Biochemist: The target is a BadM/Rrf2 family transcriptional regulator from the Terrabacteria group, possibly just one domain of it. We start with a 94-residue minibinder.

Target: MSISSRFAVGVHILTLLEVNKGGVNSSEFIAGSVNTNPALIRKIMGMLKNAGLVNVRPGIAGANLAKDLSDITLFDVYKAVDVVQEKELFSIHEKPNPDCPVGRNIQNTIGPLFSTAQTALEKALGNVTIEDVVKDITEKEKLNNKM

Starting binder: DNEKLYRALNLLADYLGFFADDDEQFDFVDNLAEEAKAYYESGIYISADEFIARIGNKEMLELMKDFLENYTYSPKDKFFKKLLKAAKKALAAQ

Predicted complex (target, then binder):
């Protein structure tokens, strides 16, 4: 599964933990909502736990949110599900051939461009919280009920 | 009854999955969940000792013991009690 798919599922999980707060949020229940298999849910829940976004207790069903929803950004979720643990969108290859005009200049040329793209990603995802997601879903559900 | 045991085994699998760090540990967790489903659907049991013998990871055994010690289960559900005893025995042998 791609990192973008894990990201969307991670957001879905955290939203569901809030919306179904007080219920049994087992991997089977969550997988039913996402329409996926429980094995994937267990993997992603583990990533969320390791990132400090959810807590678990022995003998207690499911997981709880570890932080206020207003303190969990979409970028926090994106980082949590990044299995290769690359903190940046792009890496720059090391030690290009200095005997080539392209090789001697490529890092100085693309470095600032990649940094700008990285900053834009961090800003965009960092400006949206799980609280924002829950509020939007709740508002959309009100419109459905009017139909 | 079989449904309560199935639900409890799935919650155990969920708990172990939170701490799994590699493909082998995730494969074990997934196999546990599949065995719970097979048990529920067919009624075929694996013994607590045989179940524990499949766990070759001390960390996973410790997590299983931790879950089972804190889990509230029916007084008539002897499988979980046997499973806890088997886990403690396996850990003590290490």
């Amino acid at each position: 599964m791609s990192i973008s798919s894990r990201f969307a599922v991670g957001v879905h999980i955290l939203t569901l933990l809030e919306v179904n707060k007080g219920g049994v949020n087992s991997s089977e229940f969550i997988a039913g909502s996402v329409n996926t298999n429980p094995a994937l849910i267990r993997k992603i829940m583990g990533m969320l736990k390791n990132a400090g976004l959810v807590n678990v207790r022995p003998g207690i069903a499911g997981a709880n949110l570890a932080k206020d929803l207003s303190d969990i950004t979409l970028f926090d979720v994106y980082k949590a599900v990044d299995v290769v643990q690359e903190k940046e969108l792009f890496s720059i290859h090391e030690k290009p051939n200095p005997d080539c005009p392209v090789g001697r200049n490529i890092q100085n040329t693309i470095g600032p461009l990649f940094s700008t793209a990285q900053t834009a990603l961090e800003k965009a995802l960092g400006n949206v919280t799980i609280e924002d997601v829950v509020k939007d879903i709740t508002e959309k559900e009100k419109l459905n009920n009017k139909m | 009854d079989n449904e309560k045991l199935y639900r409890a085994l799935n919650l155990l699998a969920d708990y172990l999955g939170f701490f799994a760090d590699d493909d082998e540990q995730f494969d074990f967790v997934d196999n546990l969940a599949e065995e719970a489903k097979a048990y529920y659907e067919s009624g075929i049991y694996i013994s607590a000792d045989e179940f524990i013998a499949r766990i070759g990871n001390k960390e996973m055994l410790e997590l299983m013991k931790d879950f089972l010690e804190n889990y509230t289960y029916s007084p008539k559900d002897k499988f979980f009690k046997k499973l806890l005893k088997a886990a403690k025995k396996a850990l003590a042998a290490q």

What is the site like?

Structural biologist: The target offers a helical surface bearing Ser27, Glu28, Arg42, Lys43, Met45 and Lys49, beside a loop running from Val56 to Ala63. The binder meets it with helices 1, 2 and 4. All the structures and binding effects here are model predictions, not experimental findings.

Biochemist: The first step is Y71L, in a binder loop. How does it fare?

Structural biologist: It ranks worse than the start. Binder Tyr71 lies against target Gly59, which leucine only grazes. Glycine leaves its backbone exposed, and a flat ring probably covers that better. A new hydrogen bond from binder Thr72 to that backbone does not make up the difference.

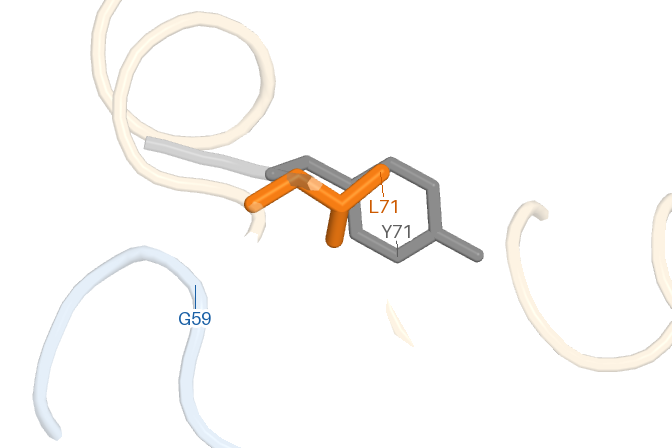
Y71L near target Gly59, with the old side chain gray, the new one orange and target residues blue, as in all the close-ups. In every panel, a dashed line is a polar contact in that particular model; the description keeps to bonds found in a majority of the models.

Biochemist: What about Y15L, F26Y, F67Y and N70S together?

Structural biologist: That design is far less likely to bind, by the model. Originally, binder Tyr15 meets target Arg57 and Pro58, Phe26 meets Lys43, Phe67 meets Gly59, and Asn70 meets Pro58. The variant has no reliable placement, so I cannot describe new contacts or single out a cause.

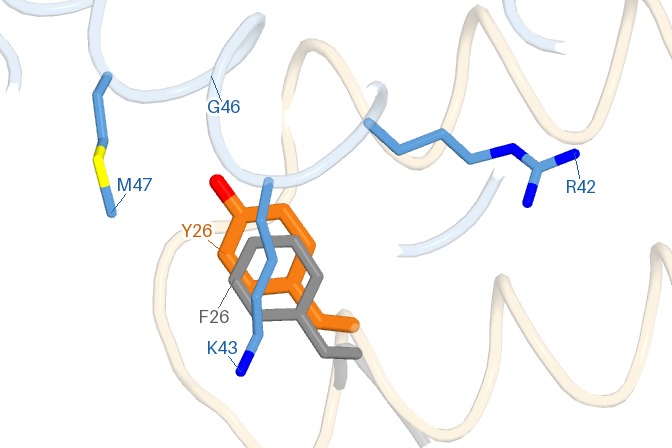
F26Y with target Arg42, Lys43, Gly46 and Met47.

Biochemist: And F18L, in helix 1?

Structural biologist: It is predicted to weaken binding greatly. Binder Phe18 nestles among target Met45, Lys49, Val56 and Ala63. Leucine no longer reaches Ala63, and binder Tyr15 shifts from target Arg57 and Pro58 to Val56. I infer that the larger ring fills this largely nonpolar patch and helps seat its neighbors.

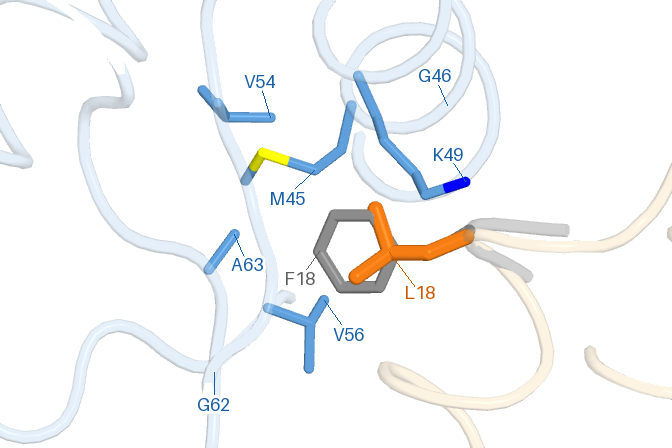
F18L among target residues including Met45, Lys49, Val56 and Ala63.

Biochemist: Next come L11E, F18D, D30Q and F67W.

Structural biologist: They rank far worse, and the model cannot place the binder convincingly. Binder Leu11 had touched target Ala61, Asp30 had a salt bridge to target Arg42, and Phe67 lay against target Gly59. Putting a charged aspartate beside target Met45 and Val56 could be costly, but it is not isolated here.

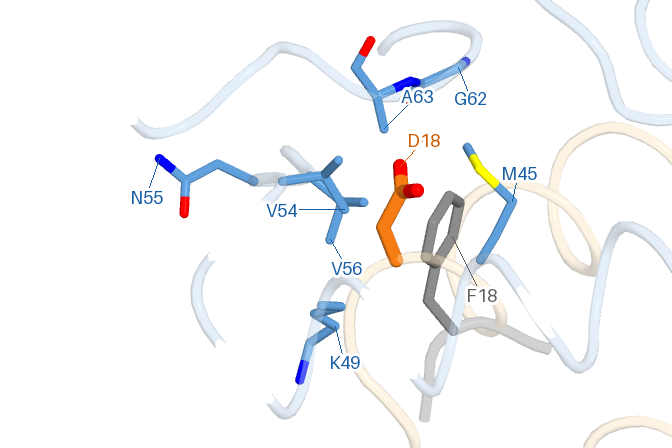
F18D, laid onto the earlier design's pose, near target Met45, Lys49, Val56 and Ala63.

Biochemist: What does Y15L do by itself?

Structural biologist: It makes binding much less likely, by the model. The tyrosine, in binder helix 1, rests against target Arg57 and Pro58, and with leucine no dependable arrangement emerges. Aromatic rings often stack well on proline and arginine, which may be what leucine lacks.

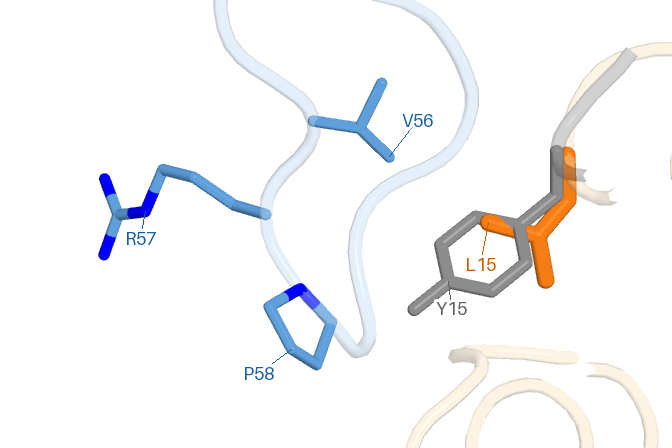
Y15L beside target Val56, Arg57 and Pro58.

Biochemist: Suppose we combine Y15F, F18H, F26L and D66Q.

Structural biologist: The ranking is far worse, with the binder's position unresolved. Binder residue 15 loses its hydroxyl, 18 turns more polar near target Met45, 26 loses its ring by target Lys43, and 66 loses its charge by target Pro58. This cannot tell us whether phenylalanine alone would serve at 15.

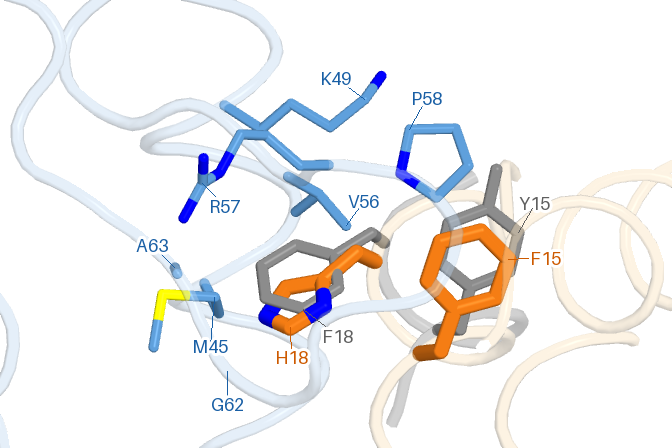
F18H and Y15F near target Met45, Lys49, Val56, Arg57 and Pro58.

Biochemist: How about Y15P?

Structural biologist: Predicted binding weakens sharply, and no trustworthy complex forms. Proline removes the ring that lay along target Arg57 and Pro58. It also lacks the backbone hydrogen needed for helical bonding, so it may distort binder helix 1.

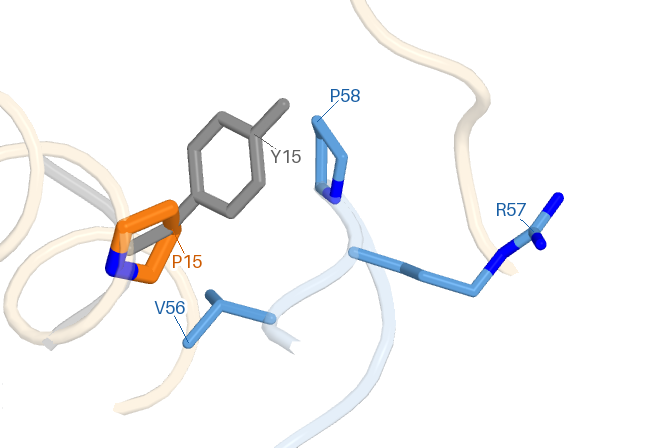
Y15P beside target Val56, Arg57 and Pro58.

Biochemist: Further along that helix, what happens with F19M?

Structural biologist: It ranks better and becomes the running best. Binder Phe19 touched target Lys49 and Val56, whereas methionine keeps only Lys49. Binder Tyr15 now reaches Val56, and Phe18 trades target Lys49 and Ala63 for Arg42 and Gly62. Binder Tyr6 also eases away from target Glu28. Perhaps the flexible methionine lets the neighboring rings settle more favorably.

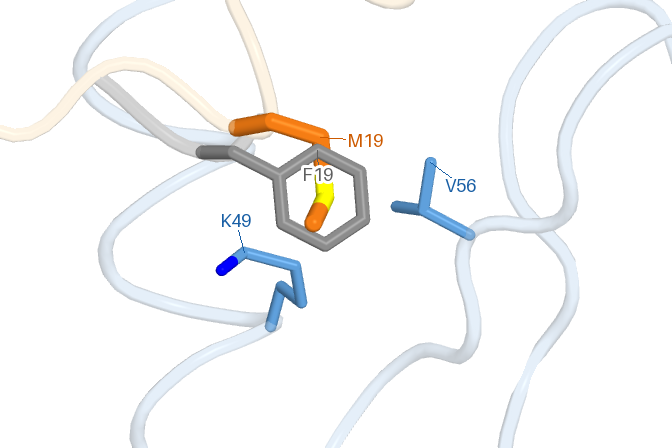
F19M with target Lys49 and Val56.

Biochemist: With Met19 carried forward, what does F18Y do?

Structural biologist: It ranks about level, so the running best stands. Like the phenylalanine, binder Tyr18 touches target Arg42, Met45 and Val56, though it misses Gly62. The patch seems to accept a hydroxyl when the ring is retained.

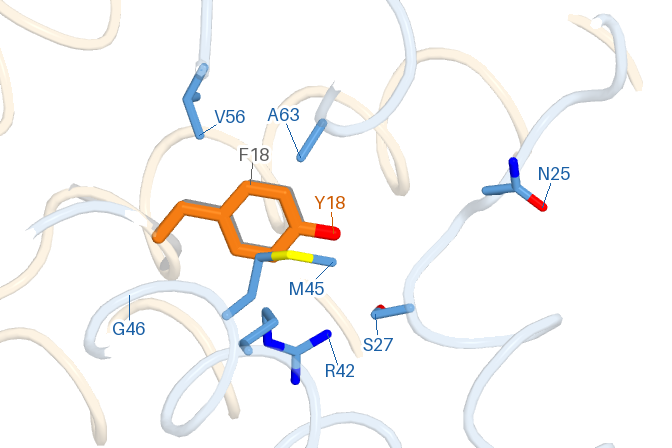
F18Y among target residues including Arg42, Met45 and Val56.

Biochemist: The next step has D14E, Y15V, F18M and D30N.

Structural biologist: It is far less likely to bind, by the model, and its placement is uncertain. Binder Asp14 had hydrogen-bonded to the side chain and backbone of target Ser27 and formed a salt bridge with Arg42. Glutamate might overshoot that arrangement. But the rings at binder 15 and 18 and the charge at 30 go too, so the cause stays open.

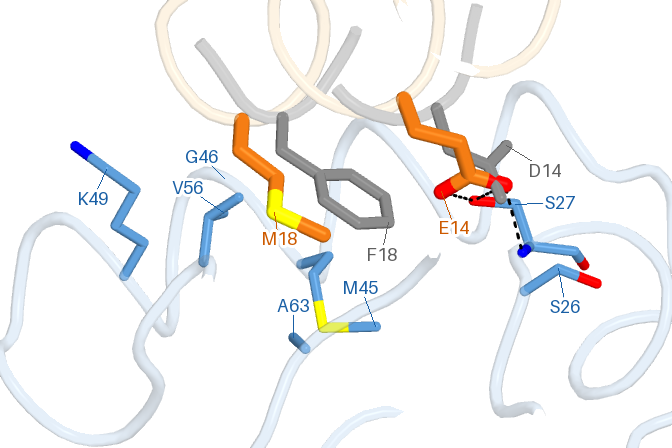
F18M and D14E near target Ser27, Met45, Lys49 and Val56.

Biochemist: What about L11R, in helix 1?

Structural biologist: Predicted binding is essentially unchanged, and the change is not kept. Arginine touches target Ala61 as leucine did, plausibly through its nonpolar stem. Binder Asp30 loses its salt bridge to target Arg42 with no evident penalty.

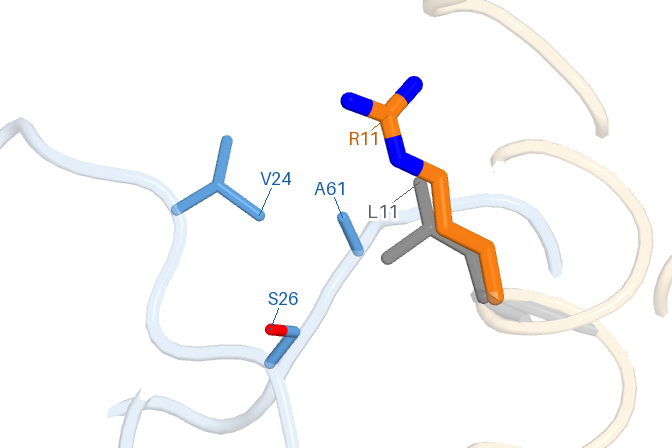
L11R with target Val24, Ser26 and Ala61.

Biochemist: Now take A13S, M19D, F67Y and Y73L.

Structural biologist: Together they rank far worse, leaving no credible pose. Binder Ala13 only brushed target Arg42, and Tyr73 had no consistent partner. That makes me suspect the loss of Met19 against target Lys49, or the hydroxyl added to Phe67 by target Pro58 and Gly59, but neither is tested separately.

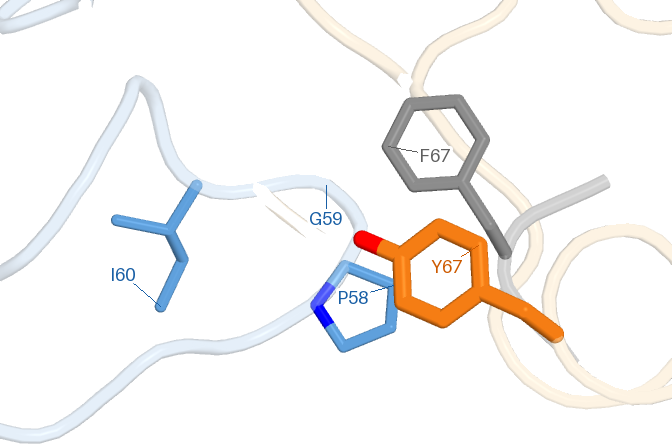
F67Y beside target Pro58, Gly59 and Ile60.

Biochemist: And Y15M alone?

Structural biologist: The model makes binding far less likely. Binder Tyr15 spans target Val56, Arg57 and Pro58, while methionine leaves them for Ala61. Binder Met19 also loses target Lys49. Taken with leucine and proline, this suggests that the loop needs a broad ring, and that nonpolar character is not enough.

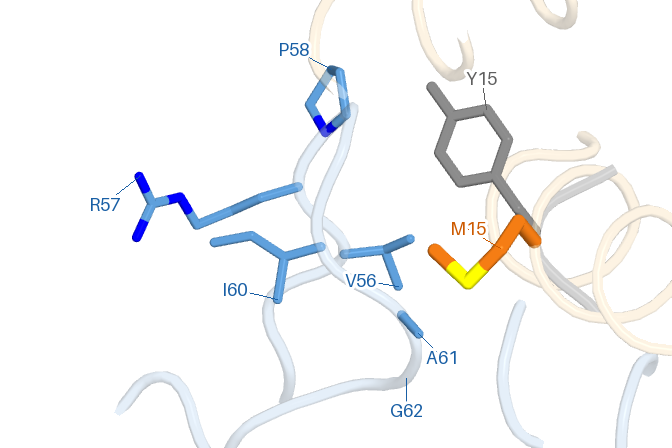
Y15M along the target loop, including Val56, Arg57, Pro58 and Ala61.

Biochemist: What comes of A13L, V29I, D30E and Y73R?

Structural biologist: The ranking hardly moves, and none is carried forward. Binder Glu30, in helix 2, keeps the salt bridge to target Arg42 and also lies against it and Ala39. Binder Leu13 only skims Arg42, as alanine did, Ile29 loses valine's faint touch there, and Arg73 finds no steady partner. Binder Tyr6 and Asn10 gain contact with target Glu28, and Phe26 with Arg42, yet the extra contact brings no predicted benefit.

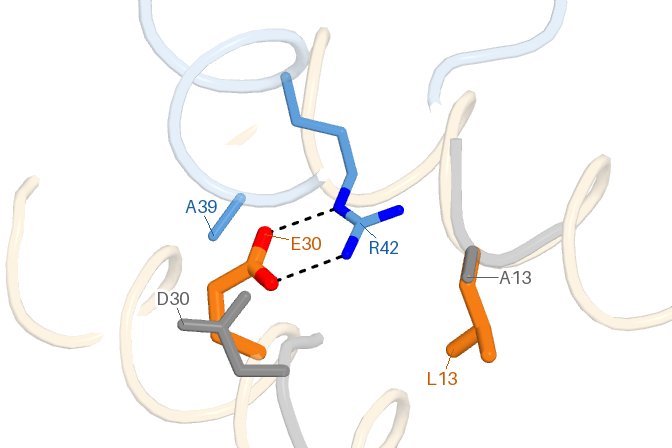
D30E and A13L with target Ala39 and Arg42.

Biochemist: Then N10D, D14E, F67M and Y71F?

Structural biologist: These are predicted to weaken binding severely, and the binder finds no well-defined position. Binder Asn10 was only marginally near target Arg42. The changes also lengthen Asp14 at target Ser27, remove the Phe67 ring from target Pro58 and Gly59, and strip the hydroxyl from Tyr71. D14E again accompanies a large drop, though never on its own.

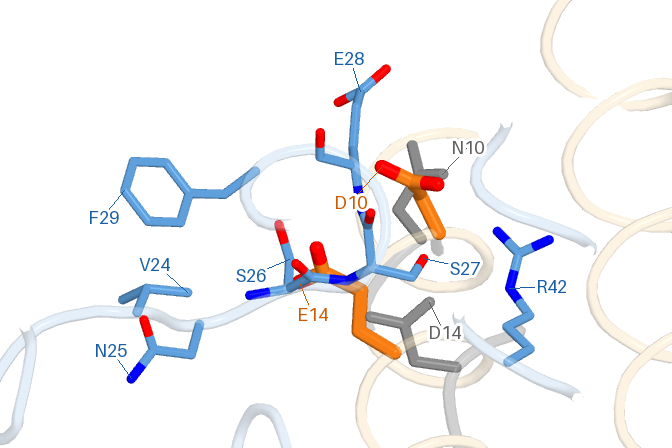
D14E and N10D, laid onto the earlier design's pose, near target Ser27, Glu28 and Arg42.

Biochemist: What does D30L do in helix 2?

Structural biologist: It ranks much the same, leaving the running best in place. Binder Asp30's salt bridge to target Arg42 gives way to a glancing contact with Ala39. That bridge appears dispensable, perhaps because binder Asp14 also pairs with the arginine.

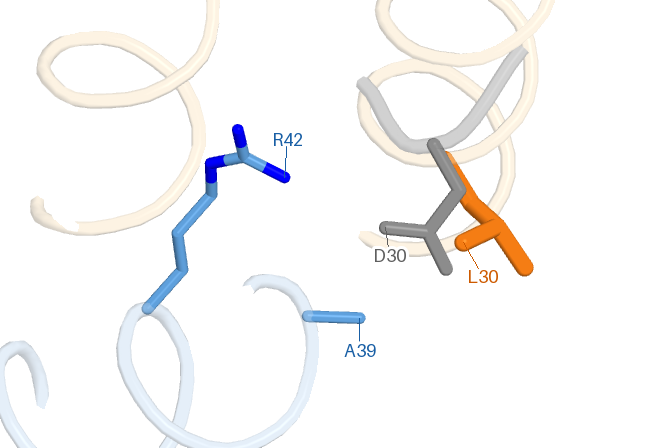
D30L with target Ala39 and Arg42.

Biochemist: How do R7E, D14R, D30N and F67A fare?

Structural biologist: They rank far worse, without a believable complex. Binder Arg7 had no lasting target contact, but Asp14 and Asp30 both paired with target Arg42. Those acids are gone, and binder Arg14 could repel it. Alanine at binder 67 also leaves little to cover target Pro58 and Gly59. These possible costs cannot be separated.

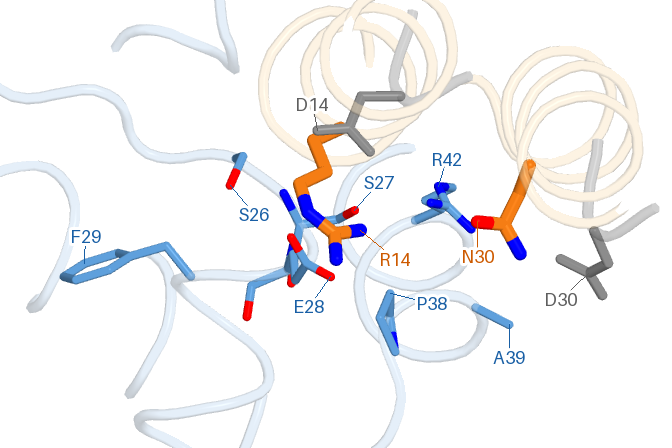
D14R and D30N, laid onto the earlier design's pose, near target Ser27, Ala39 and Arg42.

Biochemist: And L11E, A13I, F18Y and D66E?

Structural biologist: This set is predicted to strengthen binding and becomes the running best. Binder Ile13 in helix 1 now rests against target Arg42, and Glu66 in helix 4 against target Pro58, where their shorter predecessors hardly reached. Binder Glu11 keeps target Ala61, and Tyr18 keeps target Arg42, Met45, Val56 and Gly62. The added reach may help, especially since F18Y alone was neutral, but no single change can take the credit.

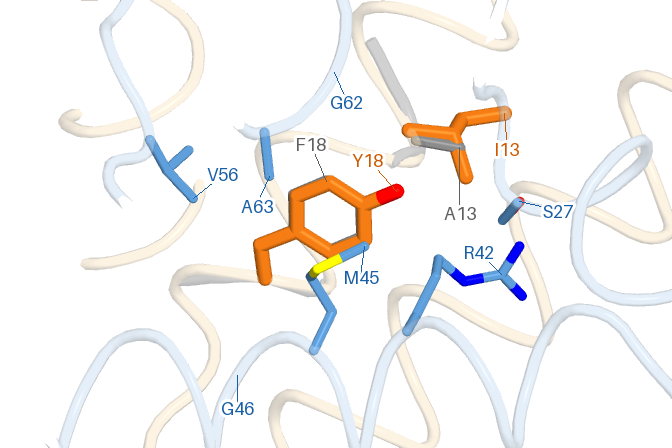
F18Y and A13I among target residues including Arg42, Met45, Val56 and Gly62.

Biochemist: Which design is best overall?

Structural biologist: That one, carrying L11E, A13I, F18Y, F19M and D66E. It ranks far better than the start, and its interface is predicted with confidence.

Final binder: DNEKLYRALNELIDYLGYMADDDEQFDFVDNLAEEAKAYYESGIYISADEFIARIGNKEMLELMKEFLENYTYSPKDKFFKKLLKAAKKALAAQ

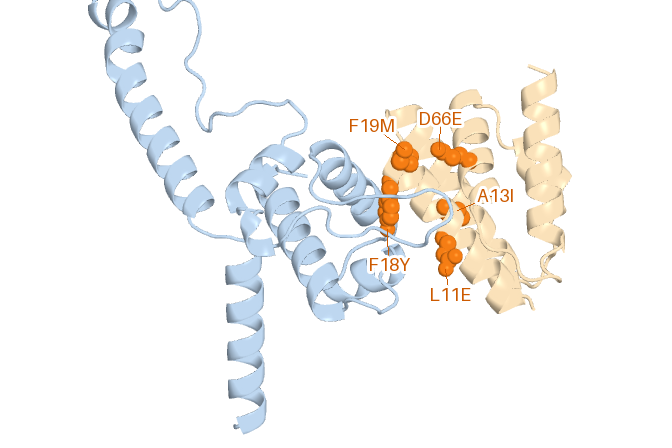
The whole final complex, with the target pale blue, the binder pale orange and the side chains that differ from the start as orange spheres.

Biochemist: So what does this target want from a binder?

Structural biologist: The predictions favor aromatic rings on binder helix 1: tyrosine at 15 along target Val56, Arg57 and Pro58, and phenylalanine or tyrosine at 18 against target Met45 and Val56. Beside them, methionine at 19, by target Lys49, does better than phenylalanine. Binder Tyr71 is preferred to leucine over target Gly59.

Binder Asp14, which links target Ser27 and Arg42, and Phe67, against target Pro58 and Gly59, look worth keeping, though they were only changed alongside other residues. Binder Ile13 and Glu66 are favored as part of a combination. There is more freedom at binder 11, which accepts leucine, arginine or, in the final set, glutamate, and at 30, which needs no charge.

Above all, the predictions argue against trading the rings at binder 15, 18 and 71 for aliphatic side chains, and against assuming that extra contact makes a better design.